The starting design is a 72-residue minibinder that lays its first helix across the strands of its target, tail completion protein gp17 from Novosphingobium.

Target sequence: MADDVDLITPAQDALFAALVPLAGAADRPDDLSDILAGLGVYQHLPENTQPPYILIGTIEAEDFASRDEQASTIRAEVITVWRGNRRRELLWMMWQVRRRLNYQPIAADGATFTRPQIEREIASEAIADGVTYTGLSTFTFTAQPA

Starting sequence: DVSPPQIALQILKMKAPFVDDPSSFNSAASLFRRYAAQFDDKDSEEYKEAIREFEEIKAAFEEARRRRRRRR

Modelled complex:
Amino acid sequence: MADDVDLITPAQDALFAALVPLAGAADRPDDLSDILAGLGVYQHLPENTQPPYILIGTIEAEDFASRDEQASTIRAEVITVWRGNRRRELLWMMWQVRRRLNYQPIAADGATFTRPQIEREIASEAIADGVTYTGLSTFTFTAQPA
Amino acid sequence: DVSPPQIALQILKMKAPFVDDPSSFNSAASLFRRYAAQFDDKDSEEYKEAIREFEEIKAAFEEARRRRRRRR
């Protein structure tokens, strides 16, 4: 009997594991080290969470298993939110997300993955408060049971 | 402090141009609805403006999808 394997949860875990070191990143430029103070990396945004943060957003999986081999194409969104005087700090956060994921190995228990590839990046203007900026980074990769 | 519905609106705006991917847009719309439902003072102008802006973005997305289908 063939057992169906959850590939979405391991994909989220792999993205989280790759991004959570940004909360304590030691290799950041000195002039931006304060941006990462208090940075949270989240899979679900807690009530009343304030920027700065990185949120793992929508994860979509499309299966193409046709024999005994299960595989899915994963499209995953990573959202960055920064509150401050300059959009360039948001852009720096988005660059750190890209550095950690684009063509980099990711790992989690229960599945194997190809290296994610960046599909799209969007940086917003400030929201109505004039100081909060958002970014959307979309990655694609393939997942298979381990 | 920044309002969670306003963040959800910004996410929705970033997804709105991609008219061929309505599921991504709809998931952000669901996030907005969740945050709006949790808003404390639904008589406030902040809440009312967020709802108006959400409906405008949704209407614009639906119009853009209709225009895309008419173009060949």
């Amino acid at each position: 009997m063939a057992d169906d394997v959850d590939l979405i949860t391991p994909a989220q875990d792999a993205l989280f594991a790759a991004l959570v070191p940004l909360a304590g990143a030691a290799d950041r430029p000195d002039d931006l080290s304060d941006i990462l103070a208090g940075l949270g990396v989240y899979q679900h945004l807690p009530e009343n969470t304030q920027p700065p943060y990185i949120l793992i957003g929508t994860i979509e999986a499309e299966d193409f298993a046709s024999r005994d081999e299960q595989a899915s194409t994963i499209r995953a969104e990573v959202i960055t939110v920064w509150r401050g005087n300059r959009r360039r700090e948001l852009l720096w956060m988005m660059w750190q997300v890209r550095r950690r994921l684009n063509y980099q190995p990711i790992a989690a228990d229960g599945a194997t993955f190809t290296r994610p590839q960046i599909e799209r990046e969007i940086a917003s203007e400030a929201i109505a408060d004039g100081v909060t900026y958002t970014g959307l980074s979309t990655f694609t990769f393939t997942a298979q049971p381990a | 402090d920044v309002s969670p519905p306003q963040i959800a609106l910004q996410i929705l705006k970033m997804k709105a141009p991609f008219v061929d991917d309505p599921s991504s847009f709809n998931s952000a719309a669901s996030l907005f609805r969740r945050y709006a439902a949790q808003f404390d003072d639904k008589d406030s102008e902040e809440y009312k403006e967020a709802i108006r802006e959400f409906e405008e973005i949704k209407a614009a997305f639906e119009e853009a999808r209709r225009r895309r289908r008419r173009r060949r």

All structures and binding outcomes here come from computation, not measurement.

Along that helix, Ile7, Ile11 and Met14 cover the target's Val81, Ile79 and Ile122, while Gln10 hydrogen-bonds to the target's Ser124 and Lys15 pairs with its Glu77. In the flanking loops, Val2 holds the target's Gln50 and Phe18 rests on its Arg120. Each trial makes substitutions in the template, meaning the best binder so far.

Q: Do Gln10 to His and Arg33 to Glu make this a better binder?

A: No, it is predicted to be about the same. In helix 1, His10 keeps glutamine's contacts, including hydrogen bonds to the target's Ser124 and Glu125 backbone, and adds a bond to its Thr134. Position 33, in helix 2, makes no lasting contact either way. The template stays.

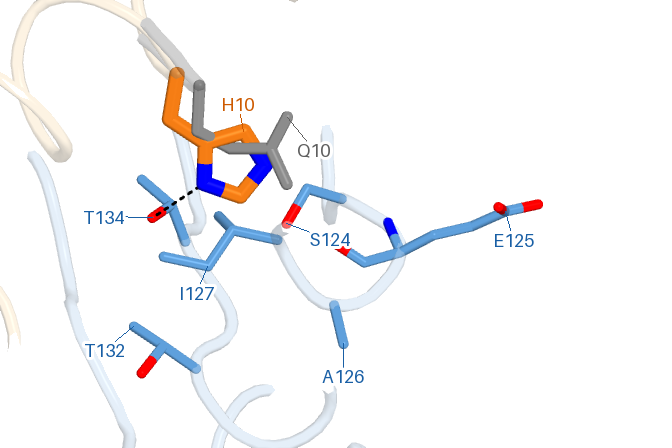
Gln10 to His near the target's Ser124 and Thr134, with old side chains gray, new ones orange and target residues blue. Each close-up shows one of several predicted models, with close polar atoms joined by dashes; a bond that most other predictions lack is treated as absent in the text.

Q: How does a variant with Val2 to Ala, Ile7 to Thr and Phe18 to Ile stack up against the template?

A: Behind it in predicted binding, with no reliable placement on the target. The original residues cover the target's Pro51, Val81 and Ile122. All three replacements are smaller, so lost hydrophobic contact is a plausible cause. None is kept.

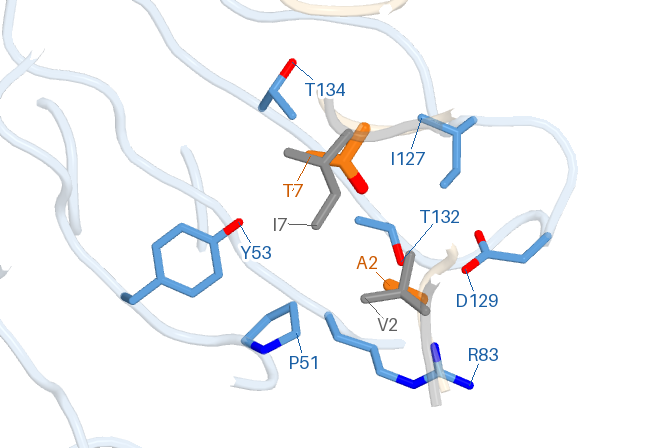
Val2 to Ala and Ile7 to Thr near the target's Pro51, Tyr53 and Thr132.

Q: Should I expect Pro4 to His and Glu49 to Asn to leave binding intact, or change it?

A: Expect a change for the better. Pro4, early in helix 1, has no stable partner, whereas His4 lies against the target's Leu45. Position 49, in helix 3, stays off the interface. The added contact may explain the gain, though neither substitution is tested alone. Both enter the template.

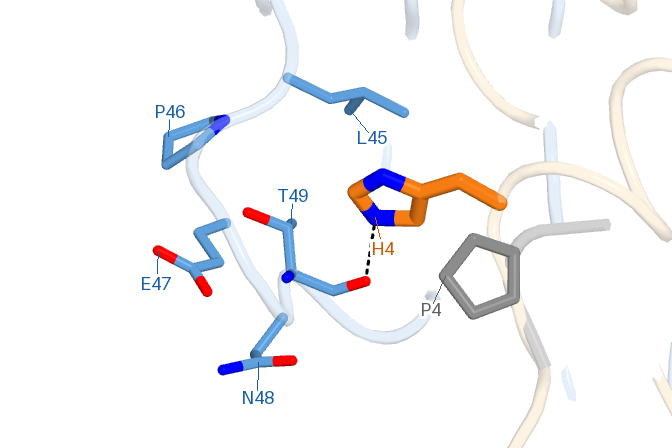
Pro4 to His beside the target's loop from Leu45 to Thr49.

Q: Do Gln10 to Ile, Phe18 to Val and Tyr35 to His improve the binder?

A: No, it is predicted to be far worse, and its position on the target becomes uncertain. In the template, Gln10 touches the target's Ser124 and Ile127, Phe18 its Arg120, and Tyr35, from helix 2, its Leu45. Shrinking two aromatic residues while removing a polar one may disturb too much at once. The template stays.

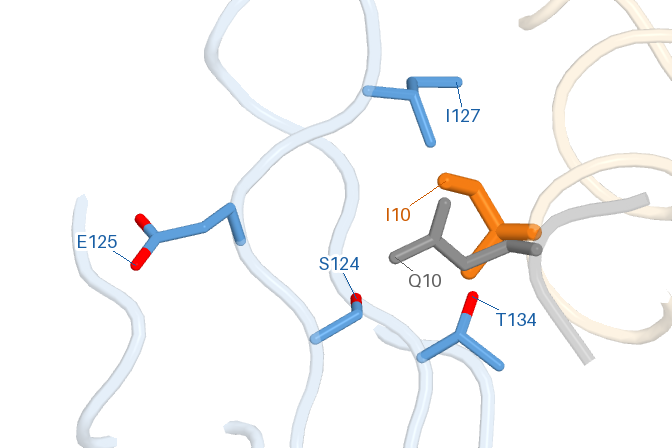
Gln10 to Ile near the target's Ser124, Glu125 and Ile127.

Q: Where do Ile7 to Leu, Lys15 to Ile and Leu31 to Asn leave the binder relative to the template?

A: Far behind in the prediction, again without a dependable bound arrangement. The substitutions reshape the side chain over the target's Val81, remove the charge that pairs with its Glu77, and make a helix 2 residue near its Leu55 polar. Their effects cannot be separated, and all are dropped.

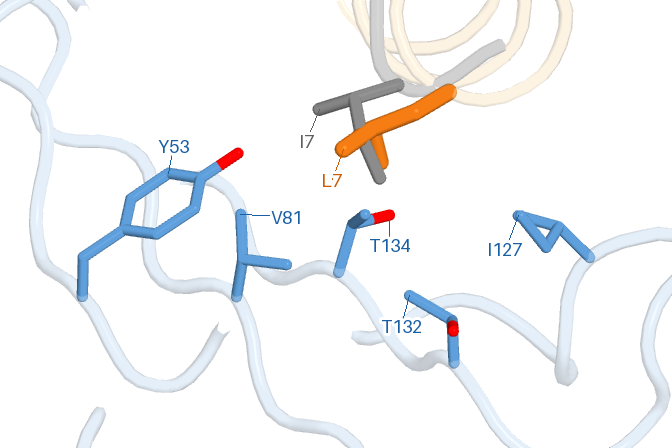
Ile7 to Leu near the target's Tyr53 and Val81.

Q: Should I expect Pro5 to Leu, Asp40 to Lys and Ile57 to Thr to change binding?

A: Yes, the modelled change is for the better. Asp40, in a loop, sits near the target's negative Glu47, and Lys40 replaces that likely repulsion with a light touch. Positions 5 and 57, in helices 1 and 3, make no lasting contact. The binder's Asp21 and Ser24 also gain bonds to the target's Arg75 and Glu77, so charge relief is only one possible cause. All three substitutions are kept.

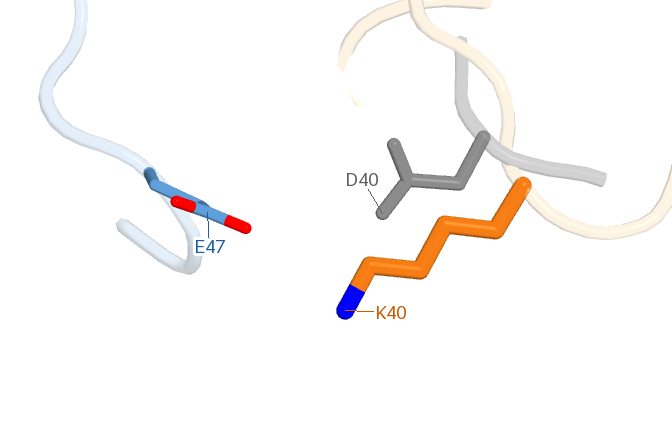
Asp40 to Lys beside the target's Glu47.

Q: Do Ile11 to Leu, Phe18 to Tyr and Leu31 to Met make a better binder?

A: Yes, according to the prediction. Leu11 keeps the contact with the target's Ile79 and extends to its Thr134. Tyr18 covers the target's Arg120 and Ile122 as phenylalanine does, and Met31 newly grazes its Leu55. Together they may fit the strands more closely. This becomes the template.

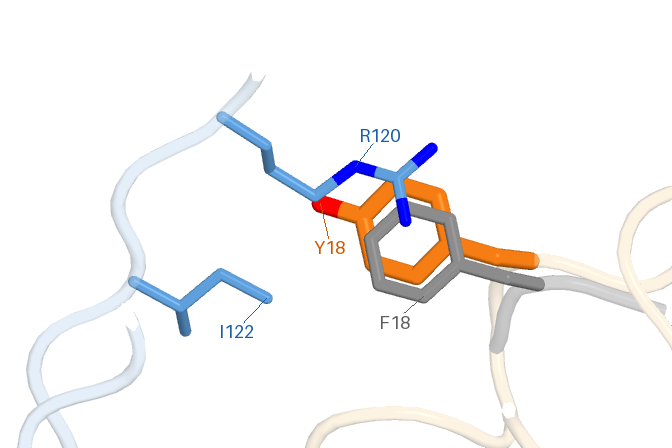
Phe18 to Tyr beside the target's Arg120 and Ile122.

Q: How does a variant with Asp1 to Pro and Ser23 to Arg compare with the template?

A: Roughly level in predicted binding. At the chain's tip, either residue only brushes the target's Gln50 and Arg83. In helix 2, Ser23 hydrogen-bonds to the target's Glu60, which Arg23 merely skims. The template is unchanged.

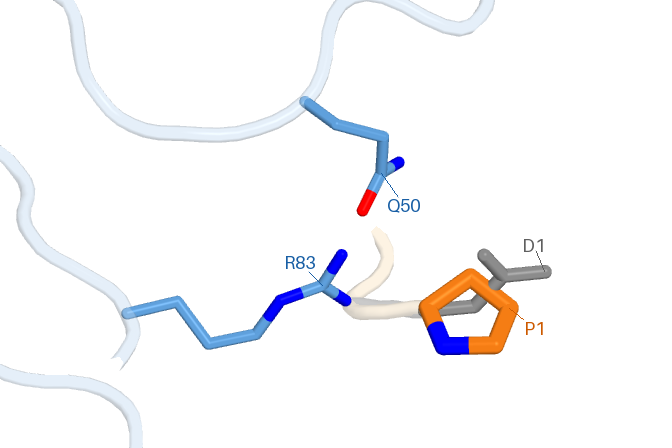
Asp1 to Pro near the target's Gln50 and Arg83.

Q: Would Asp1 to His, Asp21 to Gln and Ser24 to Asn leave binding intact?

A: No, they are expected to weaken it. His1 leans on the target's Gln50, but Gln21 trades the loop's salt bridges with the target's Arg75 and Arg120 for a hydrogen bond to the latter. In helix 2, Asn24 loses serine's bond to the target's Glu77. These polar losses may outweigh the gain, and nothing is kept.

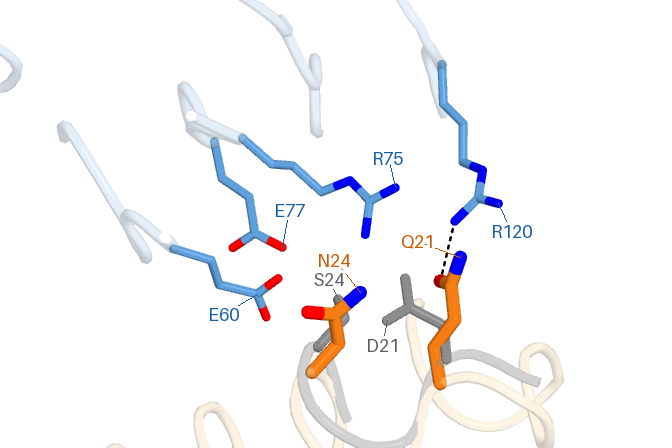
Asp21 to Gln and Ser24 to Asn near the target's Arg75, Glu77 and Arg120.

Q: Do Asp1 to Pro, Lys15 to Thr and Ser23 to Arg make a better binder?

A: Yes, a far better one by prediction. The substitutions at 1 and 23 make little difference in the earlier trial, so Thr15 is decisive in this combination. It gives up lysine's salt bridge with the target's Glu77 and only grazes its Ile122 and Leu136.

Arg23 now pairs with the target's Glu119 and lies along its Arg75 despite their like charges. The binder's Ser24 also bonds to that arginine, while its Asp21 loses both salt bridges. Perhaps the short, polar threonine lets helix 2 settle differently. All three join the template.

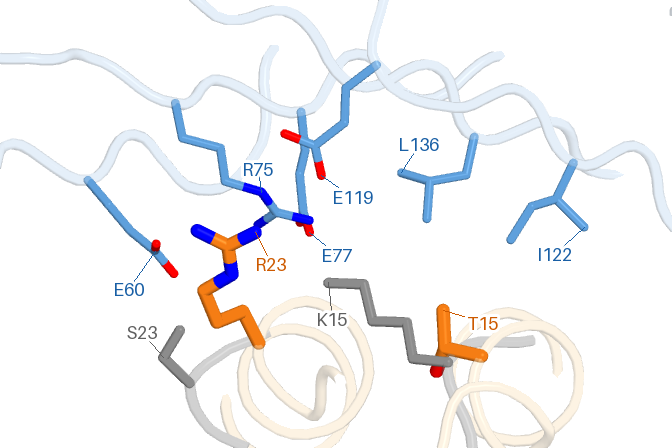
Ser23 to Arg and Lys15 to Thr near the target's Arg75, Glu77, Glu119 and Leu136.

Q: How does a variant with Leu11 to Gln and Met14 to Asp stack up?

A: Behind the template in modelled binding. Gln11 hydrogen-bonds to the target's Thr134 and Gly135 backbone but leaves its Ile79. Asp14 retains only part of methionine's footprint, and the binder's Gln10 loses its hydrogen bonds. The middle of helix 1 seems to need hydrophobic side chains, so the template stays.

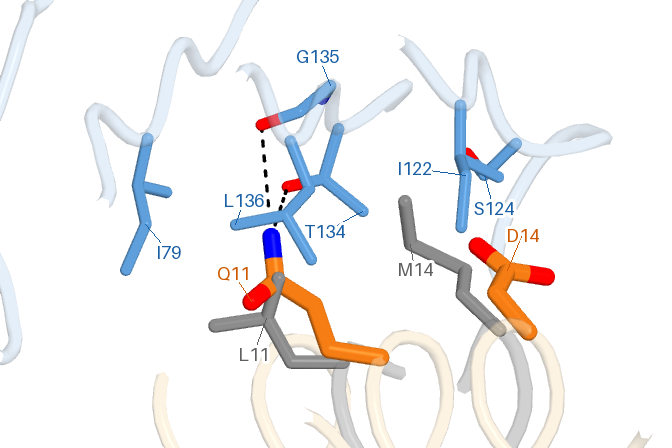
Met14 to Asp and Leu11 to Gln near the target's Ile79, Ile122 and Thr134.

Q: Should I expect Arg23 to Trp and Ser27 to Tyr to alter binding?

A: Yes, for the worse in the model. Trp23 spreads over the target's strands around Glu60 and Arg75 but cannot form the salt bridge to its Glu119. Tyr27, also in helix 2, rests on the target's Thr58 without serine's hydrogen bond. Bulk apparently does not replace these polar links. Neither is kept.

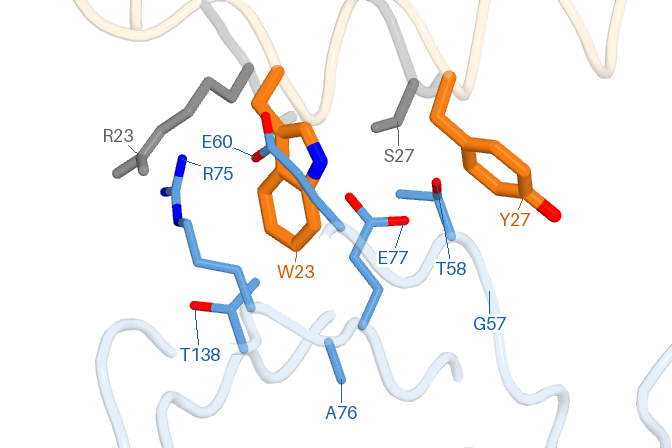
Arg23 to Trp and Ser27 to Tyr near the target's Thr58, Glu60 and Arg75.

Q: Do Pro1 to Asn, Val2 to Gln and His4 to Val improve the binder?

A: No, predicted binding is worse. Asn1 hydrogen-bonds to the target's Gln50, but Gln2 loses valine's backbone bond there and leaves the target's Pro51 and Thr132 for its Ile127. Val4 still touches the target's Leu45 but lacks histidine's bond to its Pro46 backbone. The grip on this loop probably loosens, and the template stays.

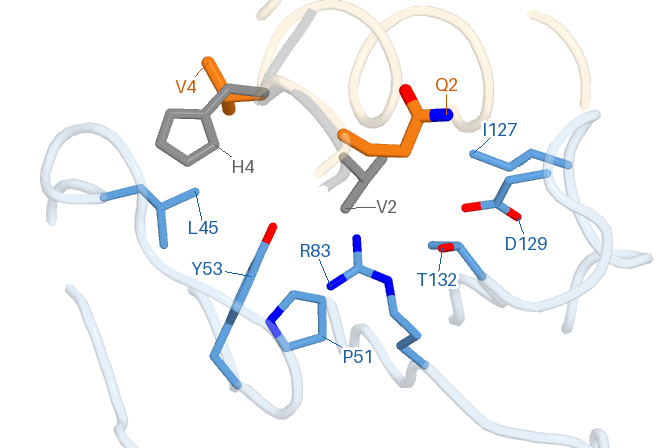
Val2 to Gln and His4 to Val near the target's Leu45, Pro51 and Ile127.

Q: Where does a variant with Pro1 to Ile, Tyr18 to Phe and Arg23 to Leu stand?

A: Far behind the template, as computed. Ile1 rests on the target's Gln50, and Phe18 keeps tyrosine's partners. Leu23 loses the salt bridge to the target's Glu119, and the binder's Ser24 releases the target's Arg75. Yet the binder's Asp21 regains its salt bridges, so the contacts do not fully explain so large a drop. None is kept.

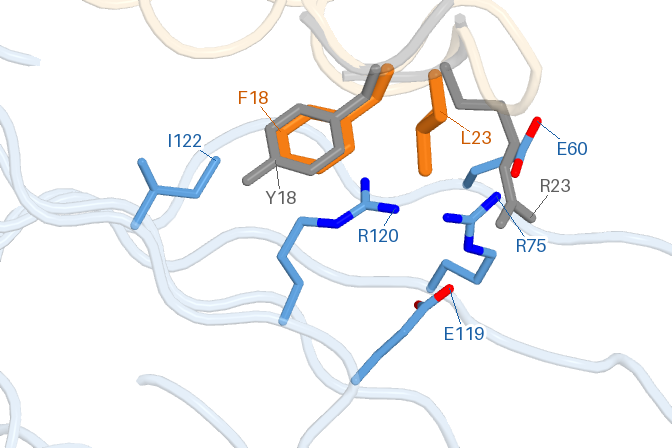
Arg23 to Leu and Tyr18 to Phe near the target's Arg75, Glu119 and Arg120.

Q: Would Pro1 to Arg and Asp21 to Lys leave binding intact?

A: No, they are predicted to weaken it. Arg1 lies on the target's Gln50. Lys21 swaps one like-charge neighbour, the target's Glu119, for another, its Arg120. The binder's Arg23 also abandons the target's Glu119 for its Glu60 and Glu62, possibly a poorer arrangement. The template stays.

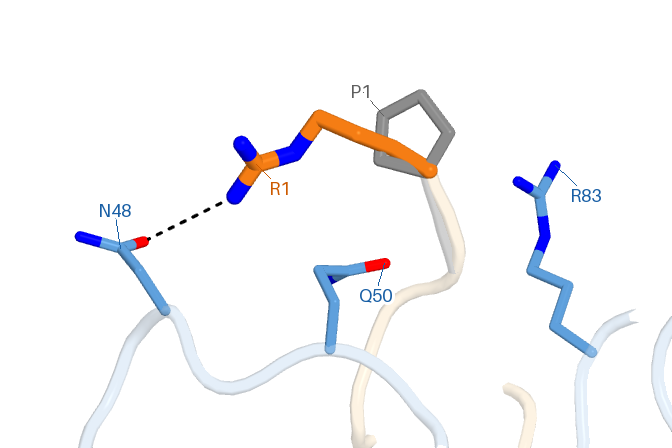
Pro1 to Arg near the target's Asn48, Gln50 and Arg83.

Q: Do Ile7 to Arg, Tyr35 to Leu and Lys40 to His make a better binder?

A: No, a far worse one in the prediction. Arg7 leaves the target's Val81 to hydrogen-bond with its Tyr53. Leu35 loses a light contact with the target's Leu45, and His40 loses lysine's salt bridge to its Glu47. The binder's Val2 also lets go of the target's Gln50 and Pro51, suggesting that this whole end shifts. All three are dropped.

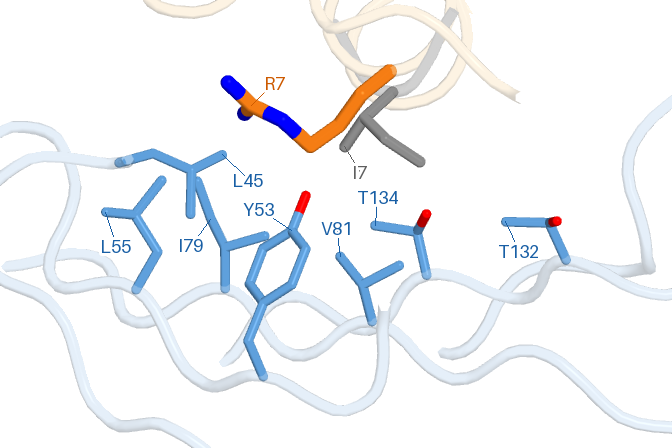
Ile7 to Arg near the target's Tyr53 and Val81.

The best design is therefore the template set by Asp1 to Pro, Lys15 to Thr and Ser23 to Arg. It has a confidently modelled interface and is predicted to bind far better than the start.

Final sequence: PVSHLQIALQLLKMTAPYVDDPRSFNSAASMFRRYAAQFKDKDSEEYKNAIREFEETKAAFEEARRRRRRRR

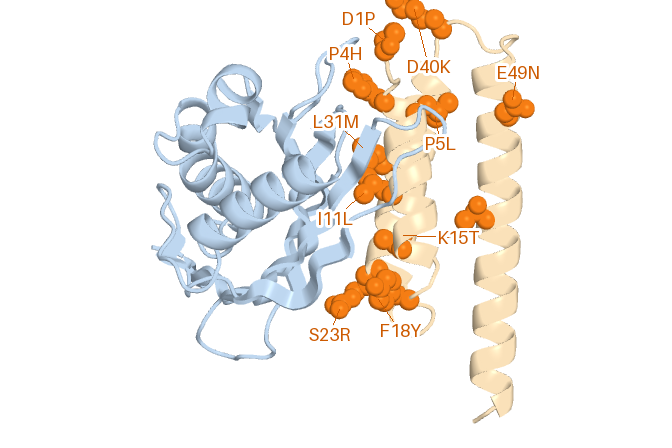
The final complex, with the target pale blue, the binder pale orange and side chains that differ from the start as orange spheres.

The predictions favor a hydrophobic binder face of Ile7, Leu11 and Met14 over the target's Val81, Ile79 and Ile122, flanked by a hydrogen-bonding residue at 10 and an aromatic ring at 18. At the target's loop, they favor the binder's Val2, His4 and positively charged Lys40. On the other side, they favor a short, polar Thr15 together with Arg23 reaching the target's Glu119, and small hydrogen-bonding serines at binder positions 24 and 27.

Although mostly seen in combination, the changes to avoid are polar or charged side chains at binder positions 2, 7, 11 and 14, loss of the ring at 18, and hydrophobic replacements for Arg23.